Mutating an antibody Fv against a DUF2249 protein

The target is a DUF2249 domain-containing protein from unclassified Gammaproteobacteria, possibly a single domain of it: MRAKEITLDACDLEPPEPYELATAALKNLQPGEYVRLLIPRQPRILYPWLAEHSFMATTRRINDELFEIFIWAGHDTDTGSEINHMLK

The starting Fv, numbered sequentially along each chain, is: VH: DVQLQESGPGLVKPSQSLSLTCSVTGYSITSNYTWSWIRQFPGNKLEWMGYISYRGRIYFNPSLKSRFSITRDTSKNQFFLKLNSVTTEDTATYYCTRFDLEDDLPVFWGQGTSVTVSS VL: DIQLTQTTSSLSASLGDRVTISCRASQDTGKFLNWYQQKPDGTVKLLIYYSKYLDSGVPSRFTASGSGRDYSLAISNLEQEDIATYFCQQGRRSVRTFGGGTKLEIK

Structure prediction before any mutation:
Amino acid sequence: MRAKEITLDACDLEPPEPYELATAALKNLQPGEYVRLLIPRQPRILYPWLAEHSFMATTRRINDELFEIFIWAGHDTDTGSEINHMLK
Amino acid sequence: DVQLQESGPGLVKPSQSLSLTCSVTGYSITSNYTWSWIRQFPGNKLEWMGYISYRGRIYFNPSLKSRFSITRDTSKNQFFLKLNSVTTEDTATYYCTRFDLEDDLPVFWGQGTSVTVSS
Amino acid sequence: DIQLTQTTSSLSASLGDRVTISCRASQDTGKFLNWYQQKPDGTVKLLIYYSKYLDSGVPSRFTASGSGRDYSLAISNLEQEDIATYFCQQGRRSVRTFGGGTKLEIK
């Protein structure tokens, strides 16, 4: 995996902190970087925000109370391919 | 099939404490979400008071200046409001609600319980 | 804290009309602006979240838009069931705040 992971653990955070943490990290995202966000449920507001700001995301359910959301810049197709391969 | 129901006294004297119960059915208050109190004053103004999360974390509206507390009894699937040193300005309809954790949306509301603070 | 102002406290309209309700925030809400309907019996229902998305089961005659500090809710083809008070609410900051409400009456 050549892409660099930025891990954001929001499982112990209270609203709106998970959203603010994720969006702040994504605004500073560099080529070859991606965010791995850990949260207890899939967010309704973050996904529309990602689409509006040209981010791509893939969500993996770990269990009923834990999700991983992998987020990368839509134009960074190499990073996206590495993430999709890793999740196979 | 998630339901929230407020209960408690409808009349409280000034300087006393207000105590209300939210009884939740159809979902465990420890499974997810935040569990909030919102009040509506005469004249329709709404004020968010604070929440207790599914993990037991508590956030308060600073305007309540430590007069407000939230607790819970997970075995009964209930959470509670206590507001100390009430005045006539605390006269309101009190709602319990469930907020979506990441979206901060009051998705489920109780029916509301009217509380009058009067001598 | 972010204050929300609904300058129109009361509206009167006819069945079938289109009405628009405005909400102005004291600061940019980042589109974390939601709309609620409170029926005369006091029951409250989410209508719109994140400035424009309809909650499940909300009729498509409800629409909303806005960004920054200025937001609006529009109701087309008014029906009797739309008699209610409408509130905006912001969730951008830890302290959640509501607009003062706009009461809609059908004449």

All structures here come from modelling, and all binding effects are predicted from those modelled interfaces, not measured.

The first variant changes E to I at position 102 of VH, in CDR-H3, and is predicted to be advantageous. The starting design has no dependable pose, whereas I102 settles against target P18, I39, P40 and P43. This nonpolar patch probably suits a branched hydrocarbon better than a carboxylate. The variant becomes the reference, the design on which further mutations are made.

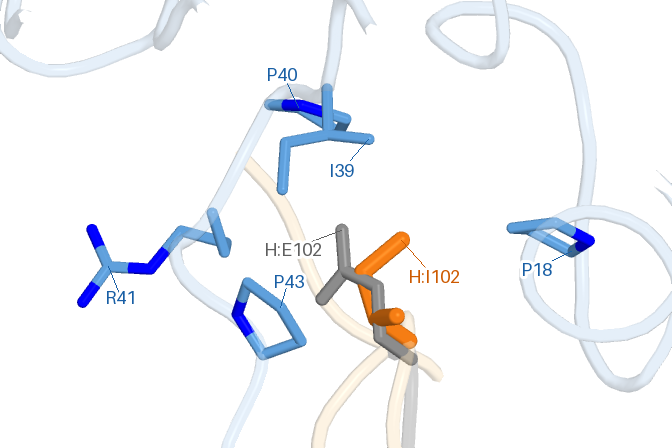
VH E to I at position 102 beside target P18, I39, P40, R41 and P43, with the old side chain gray, the new one orange and the target's residues blue. In every panel, a dashed line is a polar contact in that particular model; the text counts only contacts that most of the models share.

Changing L to E at VH position 105, also in CDR-H3, is predicted to be severely damaging. L105 rests on target I45, and with glutamate the complex can no longer be placed reliably. A charge against this hydrophobic side chain is the likely cost.

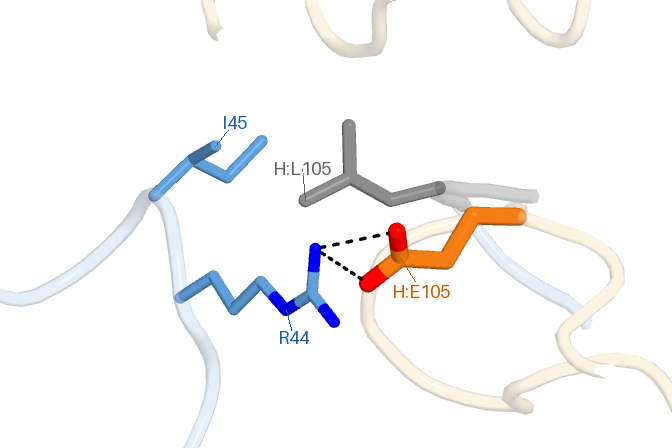
VH L to E at position 105, with target R44 and I45.

The next variant combines R to T at VH position 55 with Y to M at VL position 49 and Y to F at VL position 53. It underperforms badly in silico. In the reference, VH R55 forms a salt bridge with target D12, while VL Y49 and Y53 lie against target R44 and P48. Threonine cannot supply that charge, but with the whole pose now uncertain, no single mutation can be blamed.

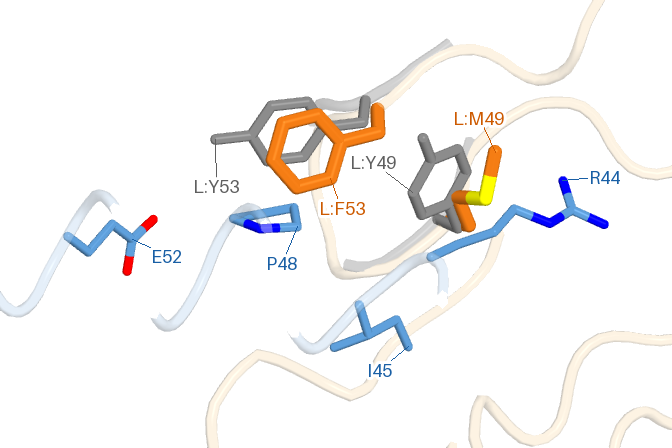
VL Y to F at position 53 and Y to M at position 49, laid onto the earlier design's pose, with target R44, I45, P48 and E52.

In VH, N to F at position 32, R to F at position 55 and D to Y at position 104 are together predicted to be highly damaging. N32 hydrogen-bonds to the backbone of target P40, R55 pairs with target D12, and D104 touches target P15. Bulky rings may fit these sites poorly, and no clear pose survives.

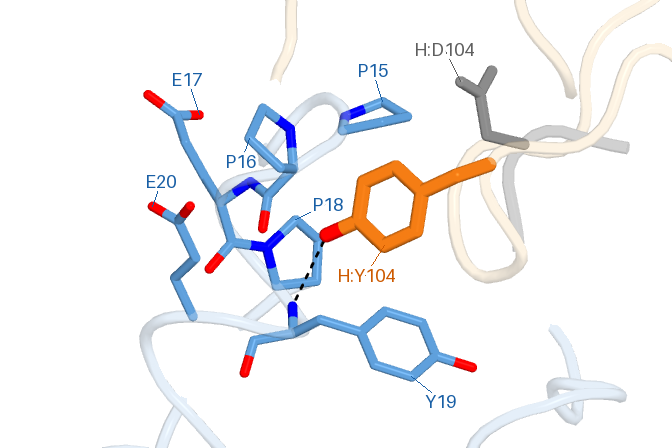
VH D to Y at position 104, with target residues P15 through E20.

Another variant takes N to T at position 32 and L to T at position 101 in VH, with G to E at position 30 and F to L at position 32 in VL. It outperforms the reference in silico and replaces it. VH T32 stays on target R41 without the backbone bond, and VH T101 trades packing on target E14 for glancing contacts. VL L32 still covers target Y19 and I45. The gain may come from VL E30, which hydrogen-bonds to target Y19 where glycine offered nothing, and from a new salt bridge between VL R92 and target E20.

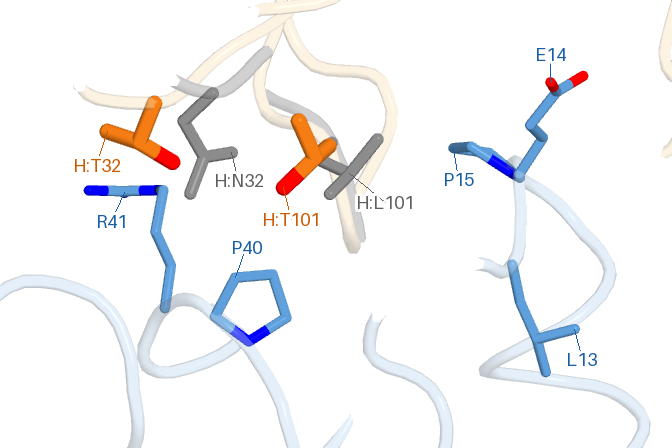
VH L to T at position 101 and N to T at position 32, with target L13, E14, P15, P40 and R41.

On its own, S to G at VL position 94 is predicted to be damaging. The serine only grazes target P15 and P16, yet without it VL E30 loses its bond to target Y19 and VL R92 its packing on target E20. Glycine may loosen CDR-L3 and disturb its neighbors.

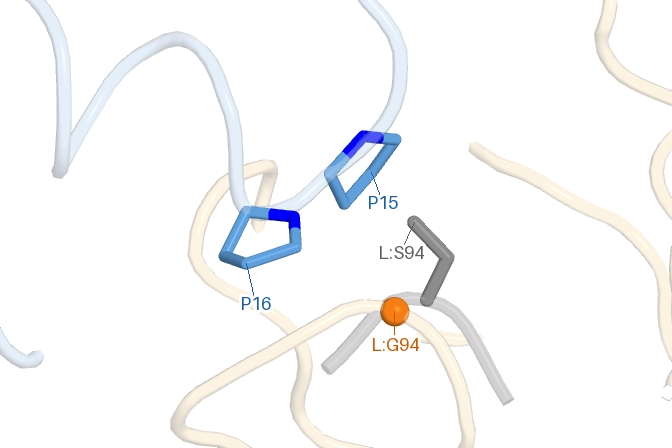
VL S to G at position 94, with target P15 and P16.

When S to G at VL position 94 is joined by R to K at VL position 93 and Y to P at VH position 51, the variant underperforms by a wide margin in silico. VH Y51 packs against and hydrogen-bonds to target E14, and proline does neither, which plausibly deepens the loss. Both VL positions also give up their faint contact with the target.

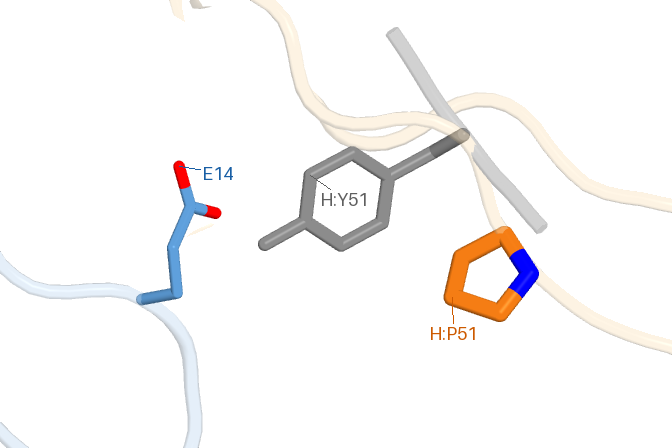
VH Y to P at position 51, with target E14.

Changing T to I at position 32, Y to H at position 51 and R to H at position 55, all in VH, is predicted to be damaging. I32 extends its packing from target R41 to P40 and E65, but H51 scarcely reaches target E14. H55 offers target D12 a hydrogen bond in place of a salt bridge. Weaker pairing with these acids may outweigh the added packing.

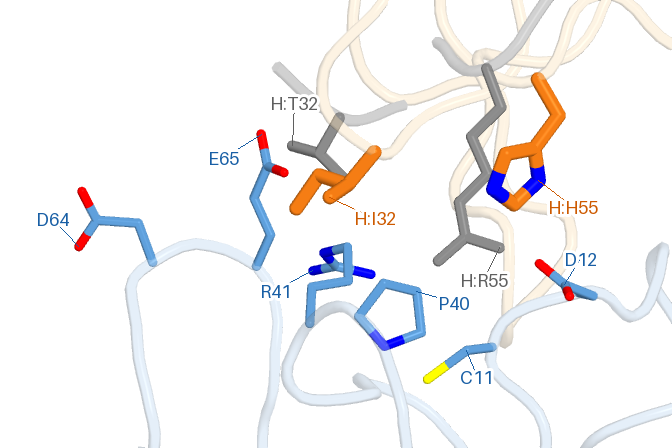
VH T to I at position 32 and R to H at position 55, with target C11, D12, P40, R41, D64 and E65.

With S to A at position 31 and Y to L at position 59 in VH, plus Y to W at position 50 in VL, the prediction is severe damage. No reliable pose remains. The two VH residues only brush the target, whereas VL Y50 sits against target helix residues I45, P48 and W49. The larger indole may not fit there, although it is not tested alone.

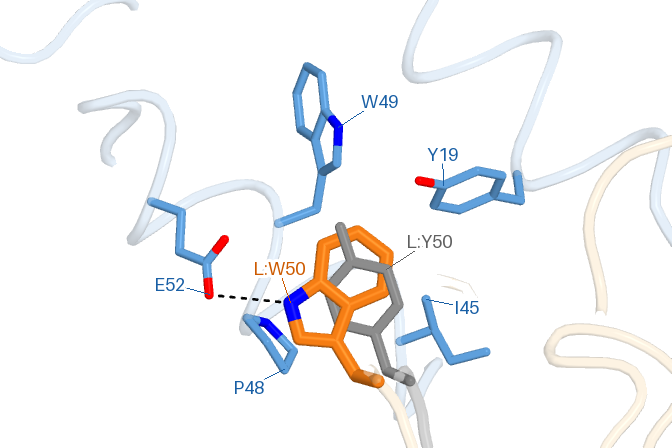
VL Y to W at position 50, with target Y19, I45, P48, W49 and E52.

A variant with R to K at position 55 and D to N at position 104 in VH, and R to S at position 93 in VL, greatly outperforms the reference in silico and is carried forward. VH K55 keeps the salt bridge to target D12, VH N104 stays on target P15, and VL S93 still skims target P16. VL Y50 gains packing on target E52, but such small shifts do not explain so large a gain.

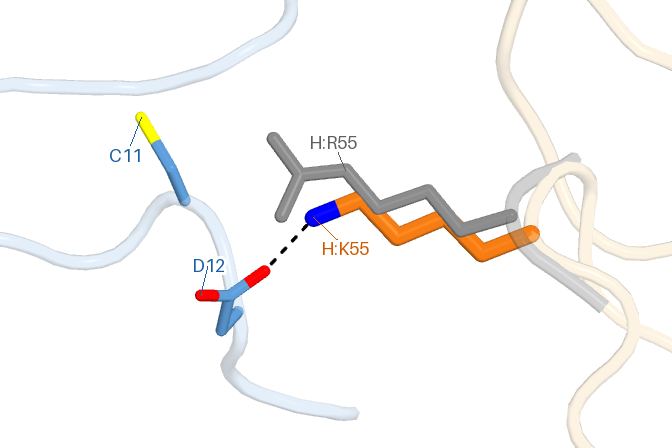
VH R to K at position 55, with target C11 and D12.

Next, L to F at VH position 105, with K to S at position 52 and Y to Q at position 53 in VL, is predicted to be advantageous. VH L105 by now only brushes target R44, and phenylalanine restores packing on target I45. VL Q53 stays on target P48, but VL positions 52 and 53 lose their salt bridge and hydrogen bond to target E52. Hydrophobic contact may more than repay those losses. This is the new reference.

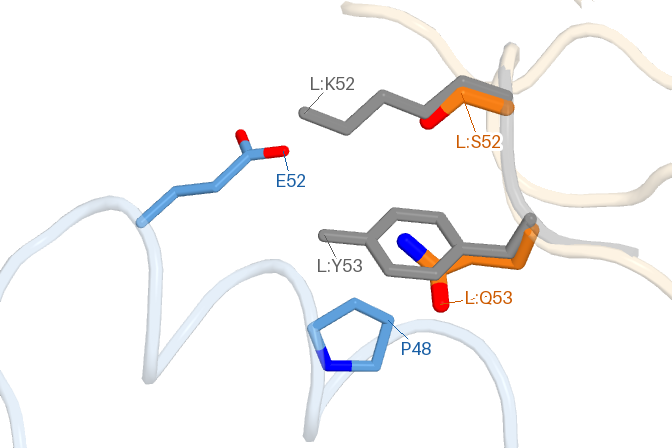
VL Y to Q at position 53 and K to S at position 52, with target P48 and E52.

The single mutation F to Y at VH position 99 underperforms sharply in silico. Neither ring contacts the target steadily. VH D100 gains a salt bridge to target R44, but VL E30 and R92 let go of target Y19. The added hydroxyl may act indirectly, by shifting CDR-H3 or the pairing of the chains.

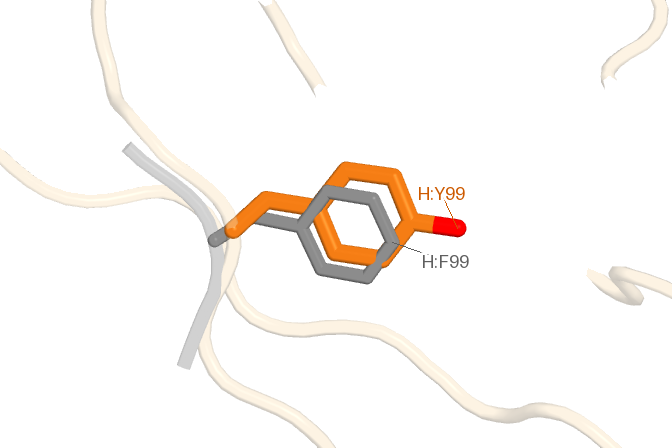
VH F to Y at position 99, with no target residue close enough to be drawn.

Combining Y to L at position 51, Y to F at position 54 and K to R at position 55 in VH with Y to F at VL position 50 is predicted to be strongly damaging. VH R55 still pairs with target D12, and VH F54 packs on target P40. However, VH L51 abandons target E14, and VL F50 keeps its packing but cannot hydrogen-bond to target E52. These lost bonds probably matter, as may another release of target Y19.

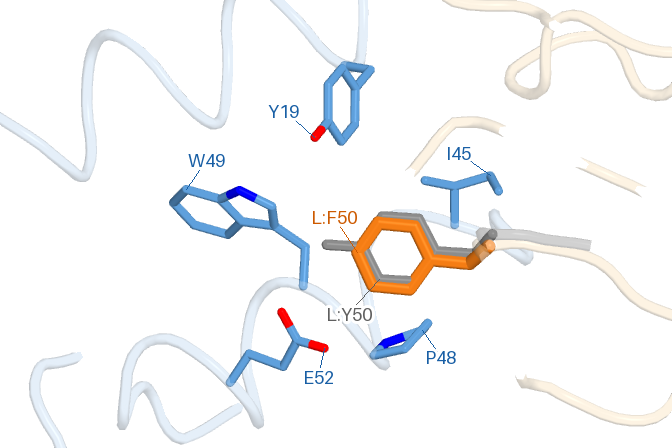
VL Y to F at position 50, with target Y19, I45, P48, W49 and E52.

T to G at position 34 and S to N at position 53 in VH, together with D to E at VL position 55, prove advantageous in the prediction and are kept. VH position 34 has no steady target contact either way, and VL E55 preserves the salt bridge to target R44. VH N53 makes a hydrogen bond to target E14 that serine lacks, while VH T32 and D100 form new bonds to target R41. These gains appear to outweigh a lost salt bridge between VH R57 and target E14.

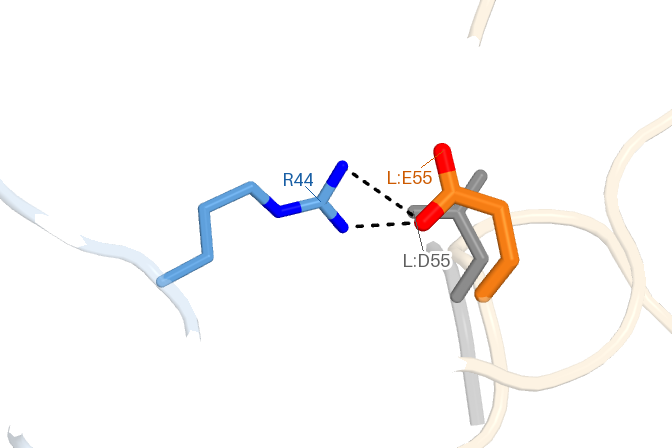
VL D to E at position 55, with target R44.

A variant carrying Y to L at VH position 33, with Y to K at position 50 and G to D at position 91 in VL, is predicted to be very damaging. It removes the rings that VH Y33 lays on target R41 and VL Y50 on the target helix, and adds a charge near target P16. Any of these could account for the unresolved pose.

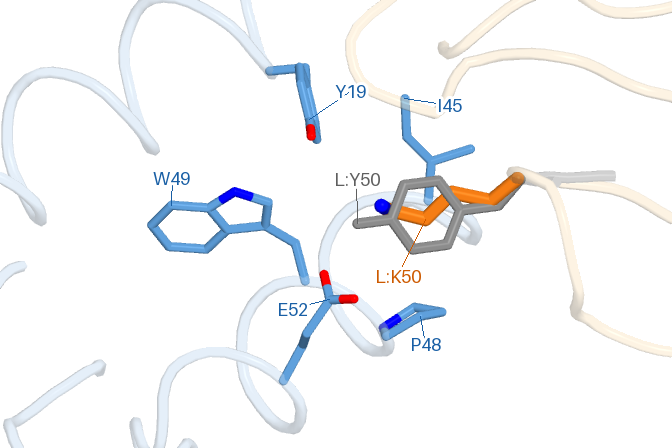
VL Y to K at position 50, with target Y19, I45, P48, W49 and E52.

In VH, N to Y at position 53, D to Y at position 100 and T to S at position 101, joined by Y to E at VL position 49, underperform heavily in silico. VH Y53 and Y100 trade bonds to the charged target E14 and R41 for packing and backbone hydrogen bonds. VH S101 just grazes target P15, and VL E49 adds a salt bridge to target R44. The new contacts seemingly fail to replace the old, which include VH F99 on target P15.

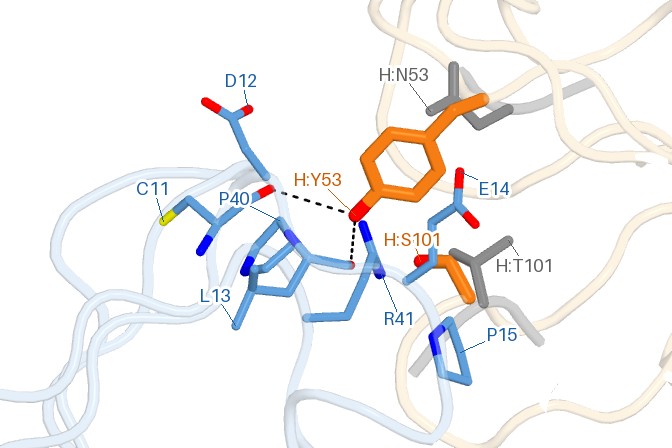
VH N to Y at position 53 and T to S at position 101, with target C11 through P15, P40 and R41.

The best design is therefore the reference that introduced VH G34, VH N53 and VL E55. It far outperforms the start in silico and has a confidently modelled interface: VH: DVQLQESGPGLVKPSQSLSLTCSVTGYSITSTYGWSWIRQFPGNKLEWMGYINYKGRIYFNPSLKSRFSITRDTSKNQFFLKLNSVTTEDTATYYCTRFDTIDNFPVFWGQGTSVTVSS VL: DIQLTQTTSSLSASLGDRVTISCRASQDTEKLLNWYQQKPDGTVKLLIYYSSQLESGVPSRFTASGSGRDYSLAISNLEQEDIATYFCQQGRSSVRTFGGGTKLEIK

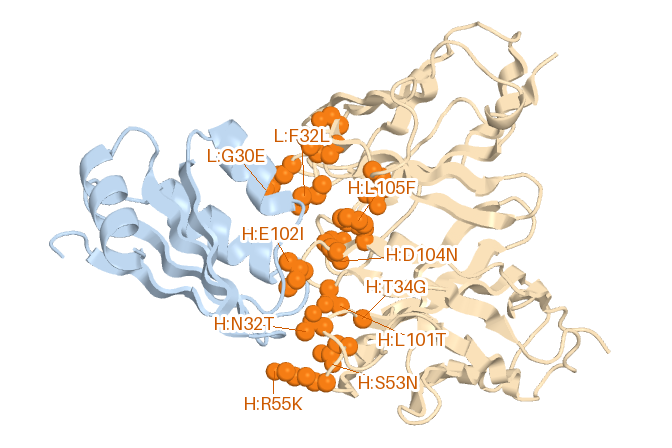
The final complex, with the target pale blue, the binder pale orange and side chains that differ from the start as orange spheres.

The predictions favor hydrophobic side chains in CDR-H3, with VH I102 on target I39, P40 and P43, and leucine or phenylalanine at VH position 105 beside target I45. Glutamate is disfavored at both positions. VH D103 anchors the same loop to the backbone of target R44 and I45.

The surrounding preferences rest mostly on combined mutations and are less certain. Target D12 is best met by a positive charge, VH K55, and target E14 by hydrogen-bond donors, VH Y51 and N53. Target R41 and R44 pair with the acids VH D100 and VL E55. VL Y50 offers both a ring for the target helix and a hydroxyl for target E52, while VL E30, L32 and R92 hold target Y19 and E20. Every variant that replaces VH Y51 or VL Y50, or loses the bond to target Y19, is predicted to do worse. The predictions also advise against tyrosine at VH position 99 and glycine at VL position 94, two sites where a small change with little direct contact unsettles the interface elsewhere.